Refining a nanobody against the thioesterase YigI

YigI is a bacterial thioesterase that acts on medium- and long-chain acyl-CoA molecules. The site considered here is a stretch of beta strands with a neighbouring loop, where charged side chains surround a hydrophobic patch. Every structure and binding verdict below comes from computation, not from experiment.

Target sequence: MGDFDIREQIQASLDASPFAVFCGFRAEEADKAAGRLVLRMPMRPDMERLADSGQMHGGPIACLIDTAGCYAATLVLGHGVPTINFRTDYLRPVIDSGLTAVAVVRRAGRTVTVADVDVFDDRERLVATGRATFGSRAG

Starting nanobody, numbered sequentially like the target: EVQLVESGGGLVQPGRSLTLSCAASGFSLRFREMGWYRQAPGKQRELVAAIYGARTDYADSVKGRFTISRDNAKNSIYLQMNSLRPEDTALYYCAASPSAGSEFKYWGQGTQVTVSS

Predicted starting complex, target first:
């Protein structure tokens, strides 16, 4: 199975999740050998921190980190996994921009899988970063 | 198949300029950490410049003289080398990793830069 097929499988899983659809998640790249997933999230009005500010609330950003990490882990393990915890560091305000998350699995152990996630705005600036820990067993 | 192919090396006089190119195929270089490394005879390979998203980083020895850039449409990175010095003589490699903090997994074959009178 080629990388094109695995990206489509990830997208099909996202499309089956009402919350992922609500966020507008799009899988742009999936590389099982590298343990790397690129996930896109558009800016939507309901994501604004303050009305008419164009500033994205921290909540959607945290959700993007969790989801990208989770699907990167899924890509490597071959099955969905539950989140144990994750950390989000907000580095720059997100103004009038969608986001692109790059998730990379650092370790896929028997019990725990760890992924790092970097989040970029449309100007390719790093706006947030996080680390997520997942249970490795199907959850 | 992932490939990184460097070009643009050559023999140049001190004080002159040279532009190196690295074309990537088999993956997008966007949102990957890309770097230029060099190795002079008898020395260890060292990072010269790196680019990740909009961020660039440079070795102290080349700051102000070298500029790394990326052209996403051509899936290529470049190293503009100005005010070249004999100590810049080295084999220059293009490298890529999945993201910052990841081990560089993909390497080009290198292009030779020789700075000599």
């Amino acid at each position: 199975m080629g990388d094109f097929d695995i990206r489509e499988q990830i997208q099909a899983s996202l499309d089956a999740s009402p919350f992922a659809v609500f966020c507008g998640f799009r899988a742009e790249e999936a590389d099982k050998a590298a343990g790397r997933l690129v996930l896109r999230m558009p800016m939507r009005p309901d994501m604004e921190r303050l009305a008419d500010s164009g500033q994205m609330h921290g909540g959607p950003i945290a959700c993007l980190i969790d989801t990208a990490g989770c699907y990167a882990a899924t890509l490597v393990l071959g099955h969905g996994v539950p989140t144990i915890n994750f950390r989000t560091d907000y580095l720059r305000p997100v103004i009038d921009s969608g986001l692109t998350a790059v998730a990379v699995v650092r370790r896929a152990g028997r019990t725990v899988t760890v992924a790092d996630v970097d989040v970029f705005d449309d100007r390719e600036r790093l706006v947030a970063t996080g680390r997520a820990t997942f249970g490795s067993r199907a959850g | 198949e992932v490939q990184l192919v460097e070009s643009g090396g050559g023999l140049v006089q001190p004080g002159r300029s040279l532009t190196l190119s690295c074309a990537a195929s088999g993956f997008s270089l966007r949102f990957r950490e890309m770097g230029w490394y060099r190795q002079a005879p008898g020395k260890q390979r060292e990072l010269v410049a790196a680019i990740y998203g909009a961020r660039t980083d440079y070795a102290d020895s080349v700051k102000g003289r070298f500029t790394i850039s990326r052209d996403n449409a051509k899936n290529s990175i470049y190293l503009q080398m100005n005010s070249l010095r004999p100590e810049d003589t080295a084999l220059y490699y293009c490298a890529a990793s999945p993201s910052a903090g990841s081990e560089f997994k993909y390497w080009g074959q290198g292009t030779q830069v020789t700075v000599s009178s």

In the starting model, the nanobody's Phe31 in CDR1 rests against target Thr100, Val102, Phe120 and Glu124, while its backbone hydrogen bonds to target Arg36. Tyr52 in CDR2 lies against target Phe120 and hydrogen bonds to Asp118. Binder Arg30, Ala54, Arg70 and Asn72 converge on target Glu124, and CDR3 reaches target Arg36 and Arg106. This design is the current lead until a variant outperforms it.

The first variant, R32Q/E33A/A100L, is predicted to bind worse. In CDR1, Arg32 forms a salt bridge with target Glu29 but sits near the like charge of target Arg36. Glutamine trades both for a hydrogen bond to Arg36. In CDR3, Leu100 loses the backbone hydrogen bond that alanine makes to target Arg106. Either loss could matter, whereas binder position 33 has no stable contact.

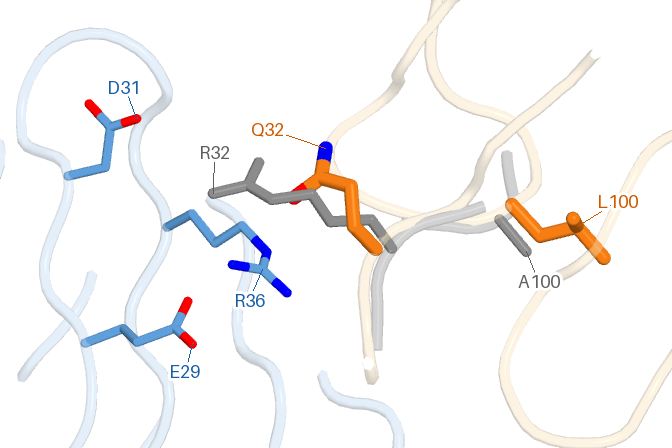
R32Q and A100L are shown with target Glu29, Asp31 and Arg36, with old side chains gray, new ones orange and target residues blue. Each close-up shows one of several predicted models, with close polar atoms joined by dashes; only those that persist from model to model count as bonds in the text.

R30K/F31I/S102R is predicted to diminish binding sharply. The original residues supply a salt bridge to target Glu124, aromatic packing on the hydrophobic patch and a hydrogen bond to target Arg106, respectively. The variant cannot be placed reliably on the target, so contacts cannot reveal which substitution hurts.

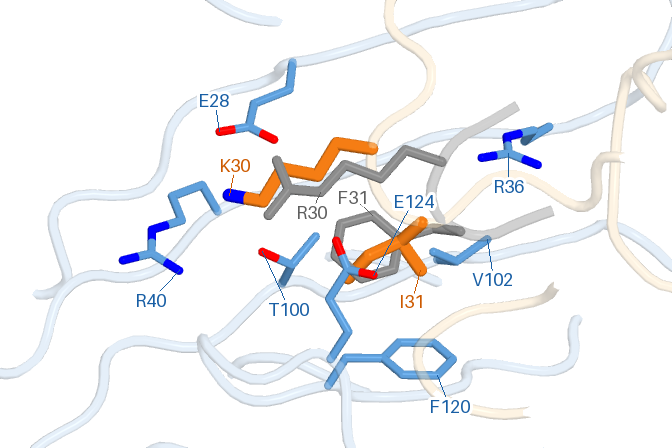
F31I and R30K are shown with target residues including Arg36, Val102, Phe120 and Glu124.

With R32Q/R55S/K105Q, the nanobody is predicted to bind worse. Gln32 gives up the salt bridge to target Glu29 and only grazes Arg36, and the CDR3 backbone loses hydrogen bonds to target Arg36 and Arg106. Binder positions 55 and 105 have little or no contact to lose.

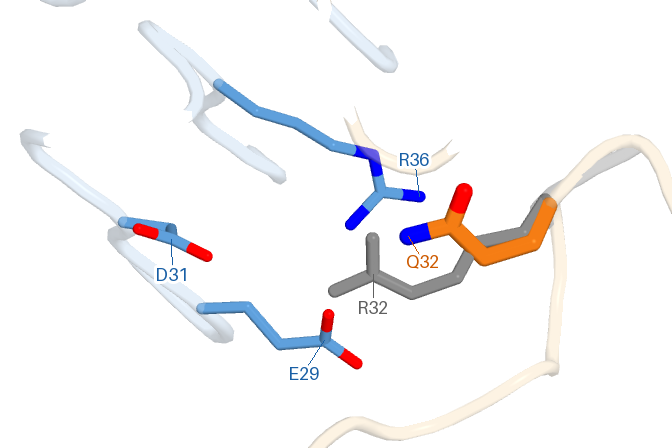
R32Q is shown with target Glu29, Asp31 and Arg36.

E33L/A100R is predicted to boost binding. Arg100 keeps the backbone hydrogen bond to target Arg106, and its long, positive side chain adds a salt bridge to target Asp118. Neighbouring Ser99 also gains a hydrogen bond to Arg106. Leu33 makes no lasting contact, so arginine is the likelier contributor, though it is not tested alone. This variant becomes the current lead.

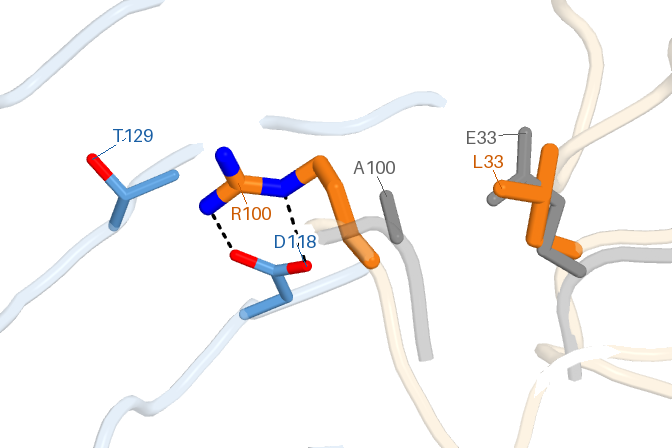
A100R and E33L are shown with target Asp118 and Thr129.

S28N/Y52F/S99Y is predicted to bind far worse than the current lead. Ser28 only brushes target Glu29, but phenylalanine removes the Tyr52 hydroxyl that can bond to target Asp118. Tyrosine may also crowd the space where Ser99 meets target Val104 and Arg106. No dependable pose emerges to check either idea.

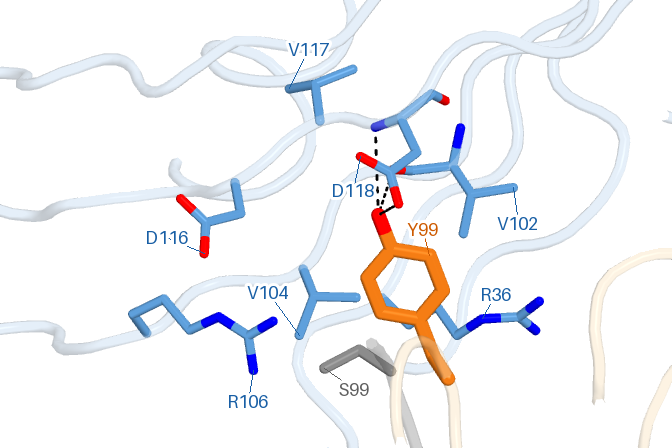
S99Y is shown with target residues including Val104, Arg106 and Asp118.

Y52A/S99E is predicted to diminish binding greatly. Alanine removes the ring that lies against target Asp118 and Phe120. Glutamate at binder position 99 might pair with target Arg106, but could also repel Asp118. These remain guesses, because the complex is not modelled with confidence.

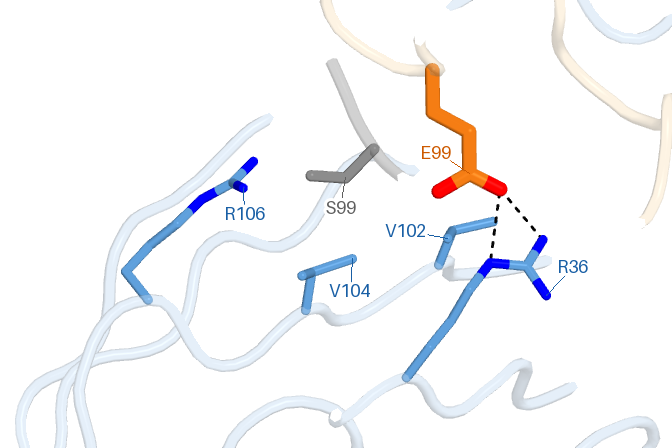
S99E is shown with target Arg36, Val102, Val104 and Arg106.

R32E/R55S/K105Q is predicted to bind much worse. Glu32 replaces the like-charge encounter with target Arg36 by a salt bridge, which looks attractive in isolation. However, binder Phe31 loses its backbone bond to Arg36, and Ser99 and Ser102 lose their bonds to target Arg106. Positions 55 and 105 stay off the interface. One new charge pair apparently cannot repay a disturbed hydrogen bond network.

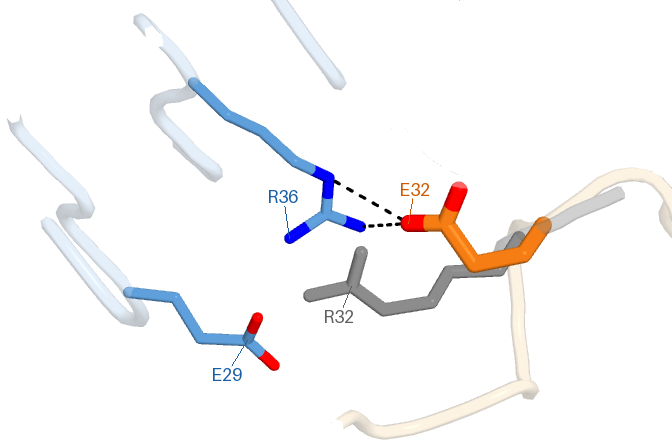
R32E is shown with target Glu29 and Arg36.

Next, G53S/P98Q/S99G is predicted to diminish binding steeply. Ser53 gains a hydrogen bond to the backbone of target Glu124, and Gln98 settles against target Ala34 and Val104, but Gly99 loses serine's bond to target Arg106. Backbone hydrogen bonds from binder Phe31, Ala54 and Arg100 also disappear. Exchanging glycine and proline alters backbone flexibility, so the loops may have shifted off their anchors.

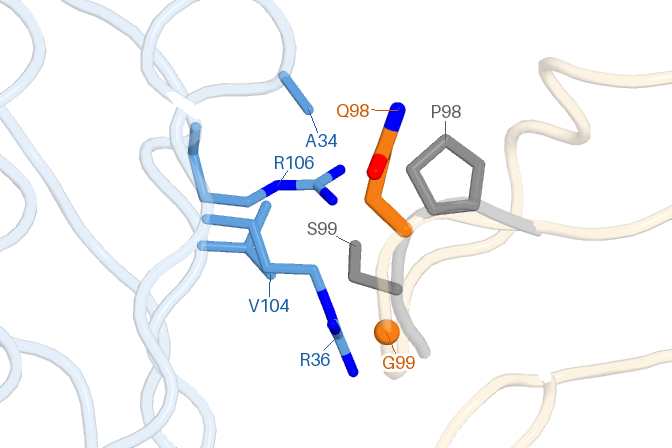
P98Q and S99G are shown with target Ala34, Arg36, Val104 and Arg106.

R32Y/K105Q is predicted to bind better. In the current lead, Arg32 lies against target Arg36 and no longer bridges to Glu29. Tyrosine keeps that packing without the repulsion, and aromatic rings are good partners for arginine's flat, charged end. Gln105 in CDR3 only skims target Ala34, which suggests that tyrosine matters more. Both substitutions are carried forward.

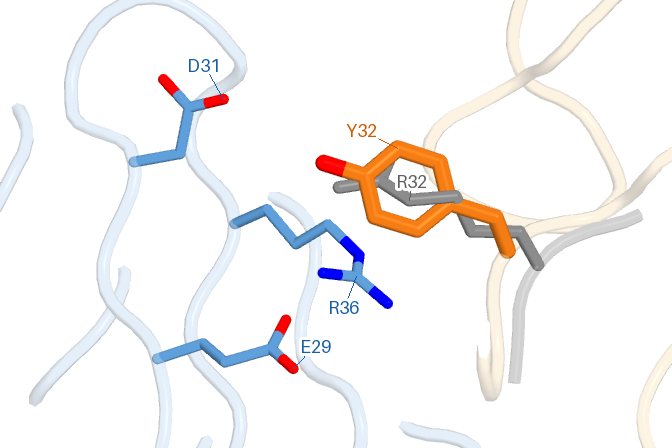
R32Y is shown with target Glu29, Asp31 and Arg36.

The pair Y32Q/Y52W is predicted to diminish binding. Gln32 exchanges packing against target Arg36 for a hydrogen bond. Trp52 extends to target Leu126 but loses the hydrogen bond to Asp118, while binder Phe31 slips off target Val102. The extra hydrophobic surface seems not to cover these losses.

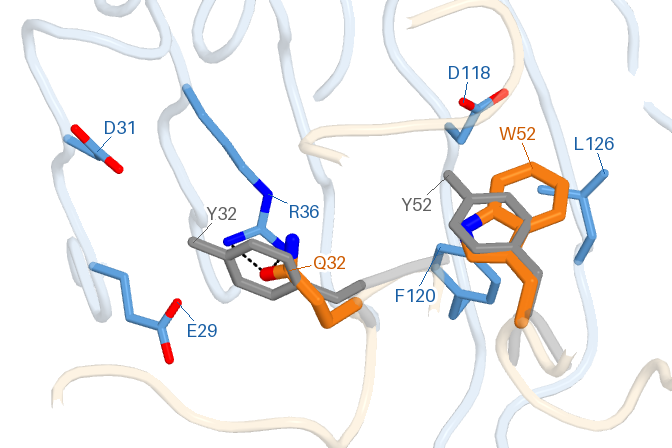
Y52W and Y32Q are shown with target residues including Arg36, Asp118, Phe120 and Leu126.

Y32Q/G101H is predicted to bind worse. His101 in CDR3 rests against target Arg106 and Asp116 and bonds to Arg106 through its backbone, but binder Arg100 and Ser102 lose their own bonds to that arginine. Gln32 scarcely reaches target Arg36. The new contacts appear to displace existing ones.

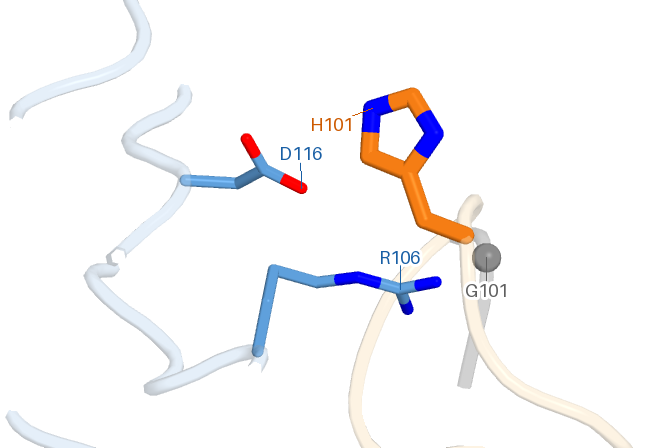
G101H is shown with target Arg106 and Asp116.

R30K/G53Y/R100Q is predicted to bind far worse. Glutamine cannot reproduce the salt bridge from Arg100 to target Asp118, lysine changes a partner of target Glu124, and tyrosine adds bulk where Gly53 approaches target Phe120 and Glu124. Without a trustworthy pose, the cause stays open.

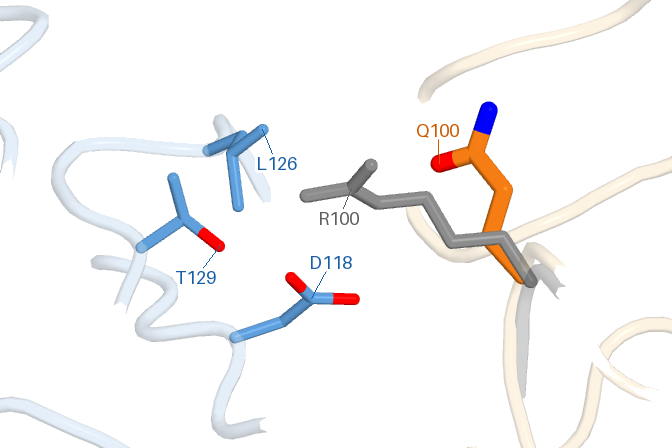
R100Q is shown with target Asp118, Leu126 and Thr129.

F31T/G53K is predicted to diminish binding severely. Threonine is probably too small and polar to cover the hydrophobic patch as Phe31 does, and lysine may not fit where glycine sits. Here too, the modelling finds no convincing placement.

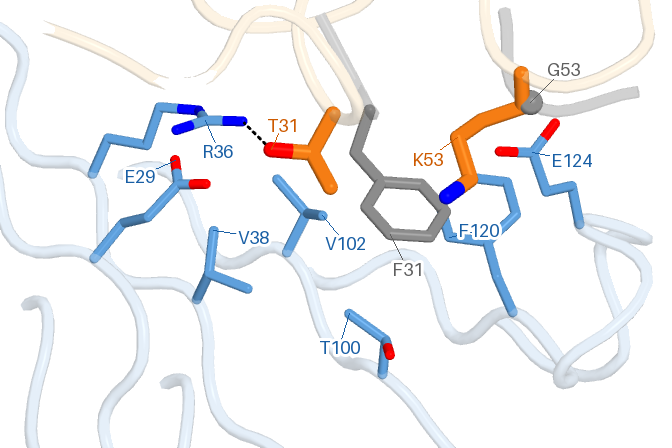
F31T and G53K are shown with target residues including Thr100, Val102, Phe120 and Glu124.

With Y32G/P98V, the design is predicted to bind much worse. Gly32 has no side chain to lay against target Arg36, Val98 loses proline's backbone hydrogen bond to it, and binder Phe31 loses its bond as well. All these losses involve Arg36, suggesting that it is a central anchor.

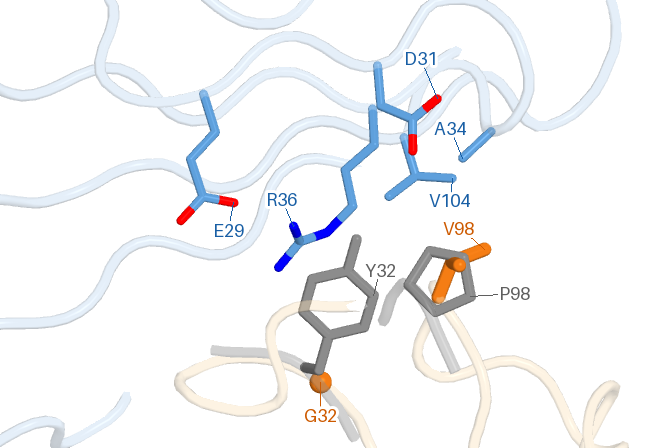
P98V and Y32G are shown with target residues including Ala34, Arg36 and Val104.

Y32R/R100L is predicted to diminish binding. Arg32 recovers the salt bridge to target Glu29, along with the unfavourable closeness to Arg36. Leu100 keeps the backbone bond to target Arg106 but forfeits the salt bridge to Asp118 and a hydrogen bond to Thr129, polar partners that leucine's side chain cannot satisfy.

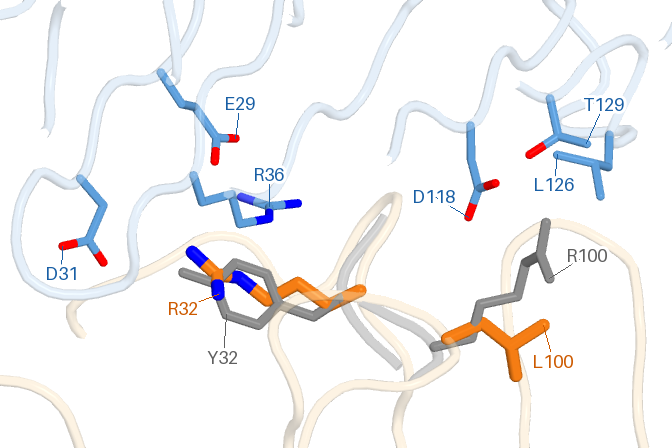
R100L and Y32R are shown with target residues including Glu29, Arg36, Asp118 and Thr129.

F31W/A54D/F104Y is predicted to boost binding. Trp31 touches the same target residues as phenylalanine, perhaps covering them more fully. Asp54 preserves alanine's contacts with target Glu124 and Arg125, and Tyr104 stays off the interface. Elsewhere, Tyr32 gains a hydrogen bond to target Arg36, while Ser99 meets target Val104 and bonds to Asp118. No single substitution can be credited, and all three enter the current lead.

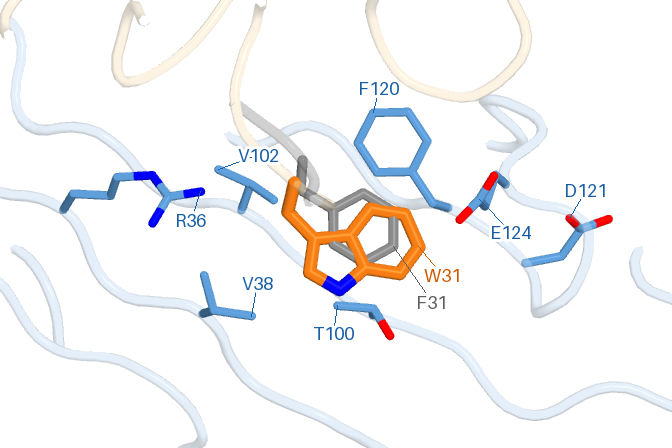
F31W is shown with target residues including Arg36, Thr100, Val102, Phe120 and Glu124.

This last variant is the best overall. It carries F31W/R32Y/E33L/A54D/A100R/F104Y/K105Q, has a confidently modelled interface, and is predicted to bind far better than the starting nanobody.

Final sequence: EVQLVESGGGLVQPGRSLTLSCAASGFSLRWYLMGWYRQAPGKQRELVAAIYGDRTDYADSVKGRFTISRDNAKNSIYLQMNSLRPEDTALYYCAASPSRGSEYQYWGQGTQVTVSS

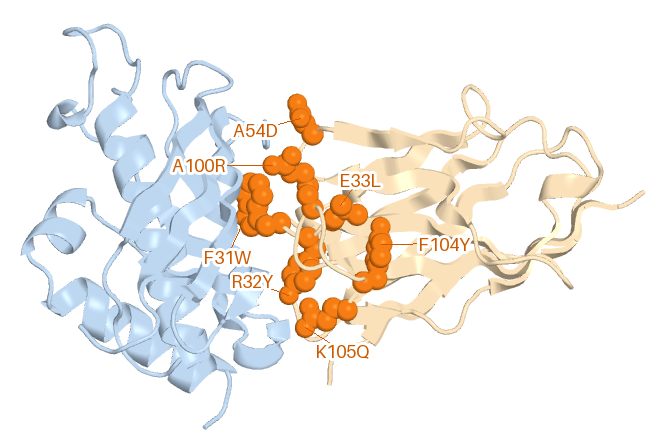
The final complex is shown with the target pale blue, the binder pale orange and side chains that differ from the start as orange spheres.

Against this site, the predictions favor a large aromatic at binder position 31 over target Val102 and Phe120, tyrosine at 32 against target Arg36, and both tyrosine at 52 and arginine at 100 engaging target Asp118. The best designs keep Arg30, Arg70, Asn72 and the backbone of position 54 around target Glu124. They also retain Gly53, Pro98, Ser99 and Ser102, compact residues that probably help the loops hold their hydrogen bonds.

The predictions disfavor variants that remove these aromatics or the charge at binder position 100, or that enlarge positions 53 and 99, although each such substitution is tested alongside others. Above all, they argue against gaining a new contact at the expense of the existing hydrogen bonds to target Arg36, Arg106 and Glu124.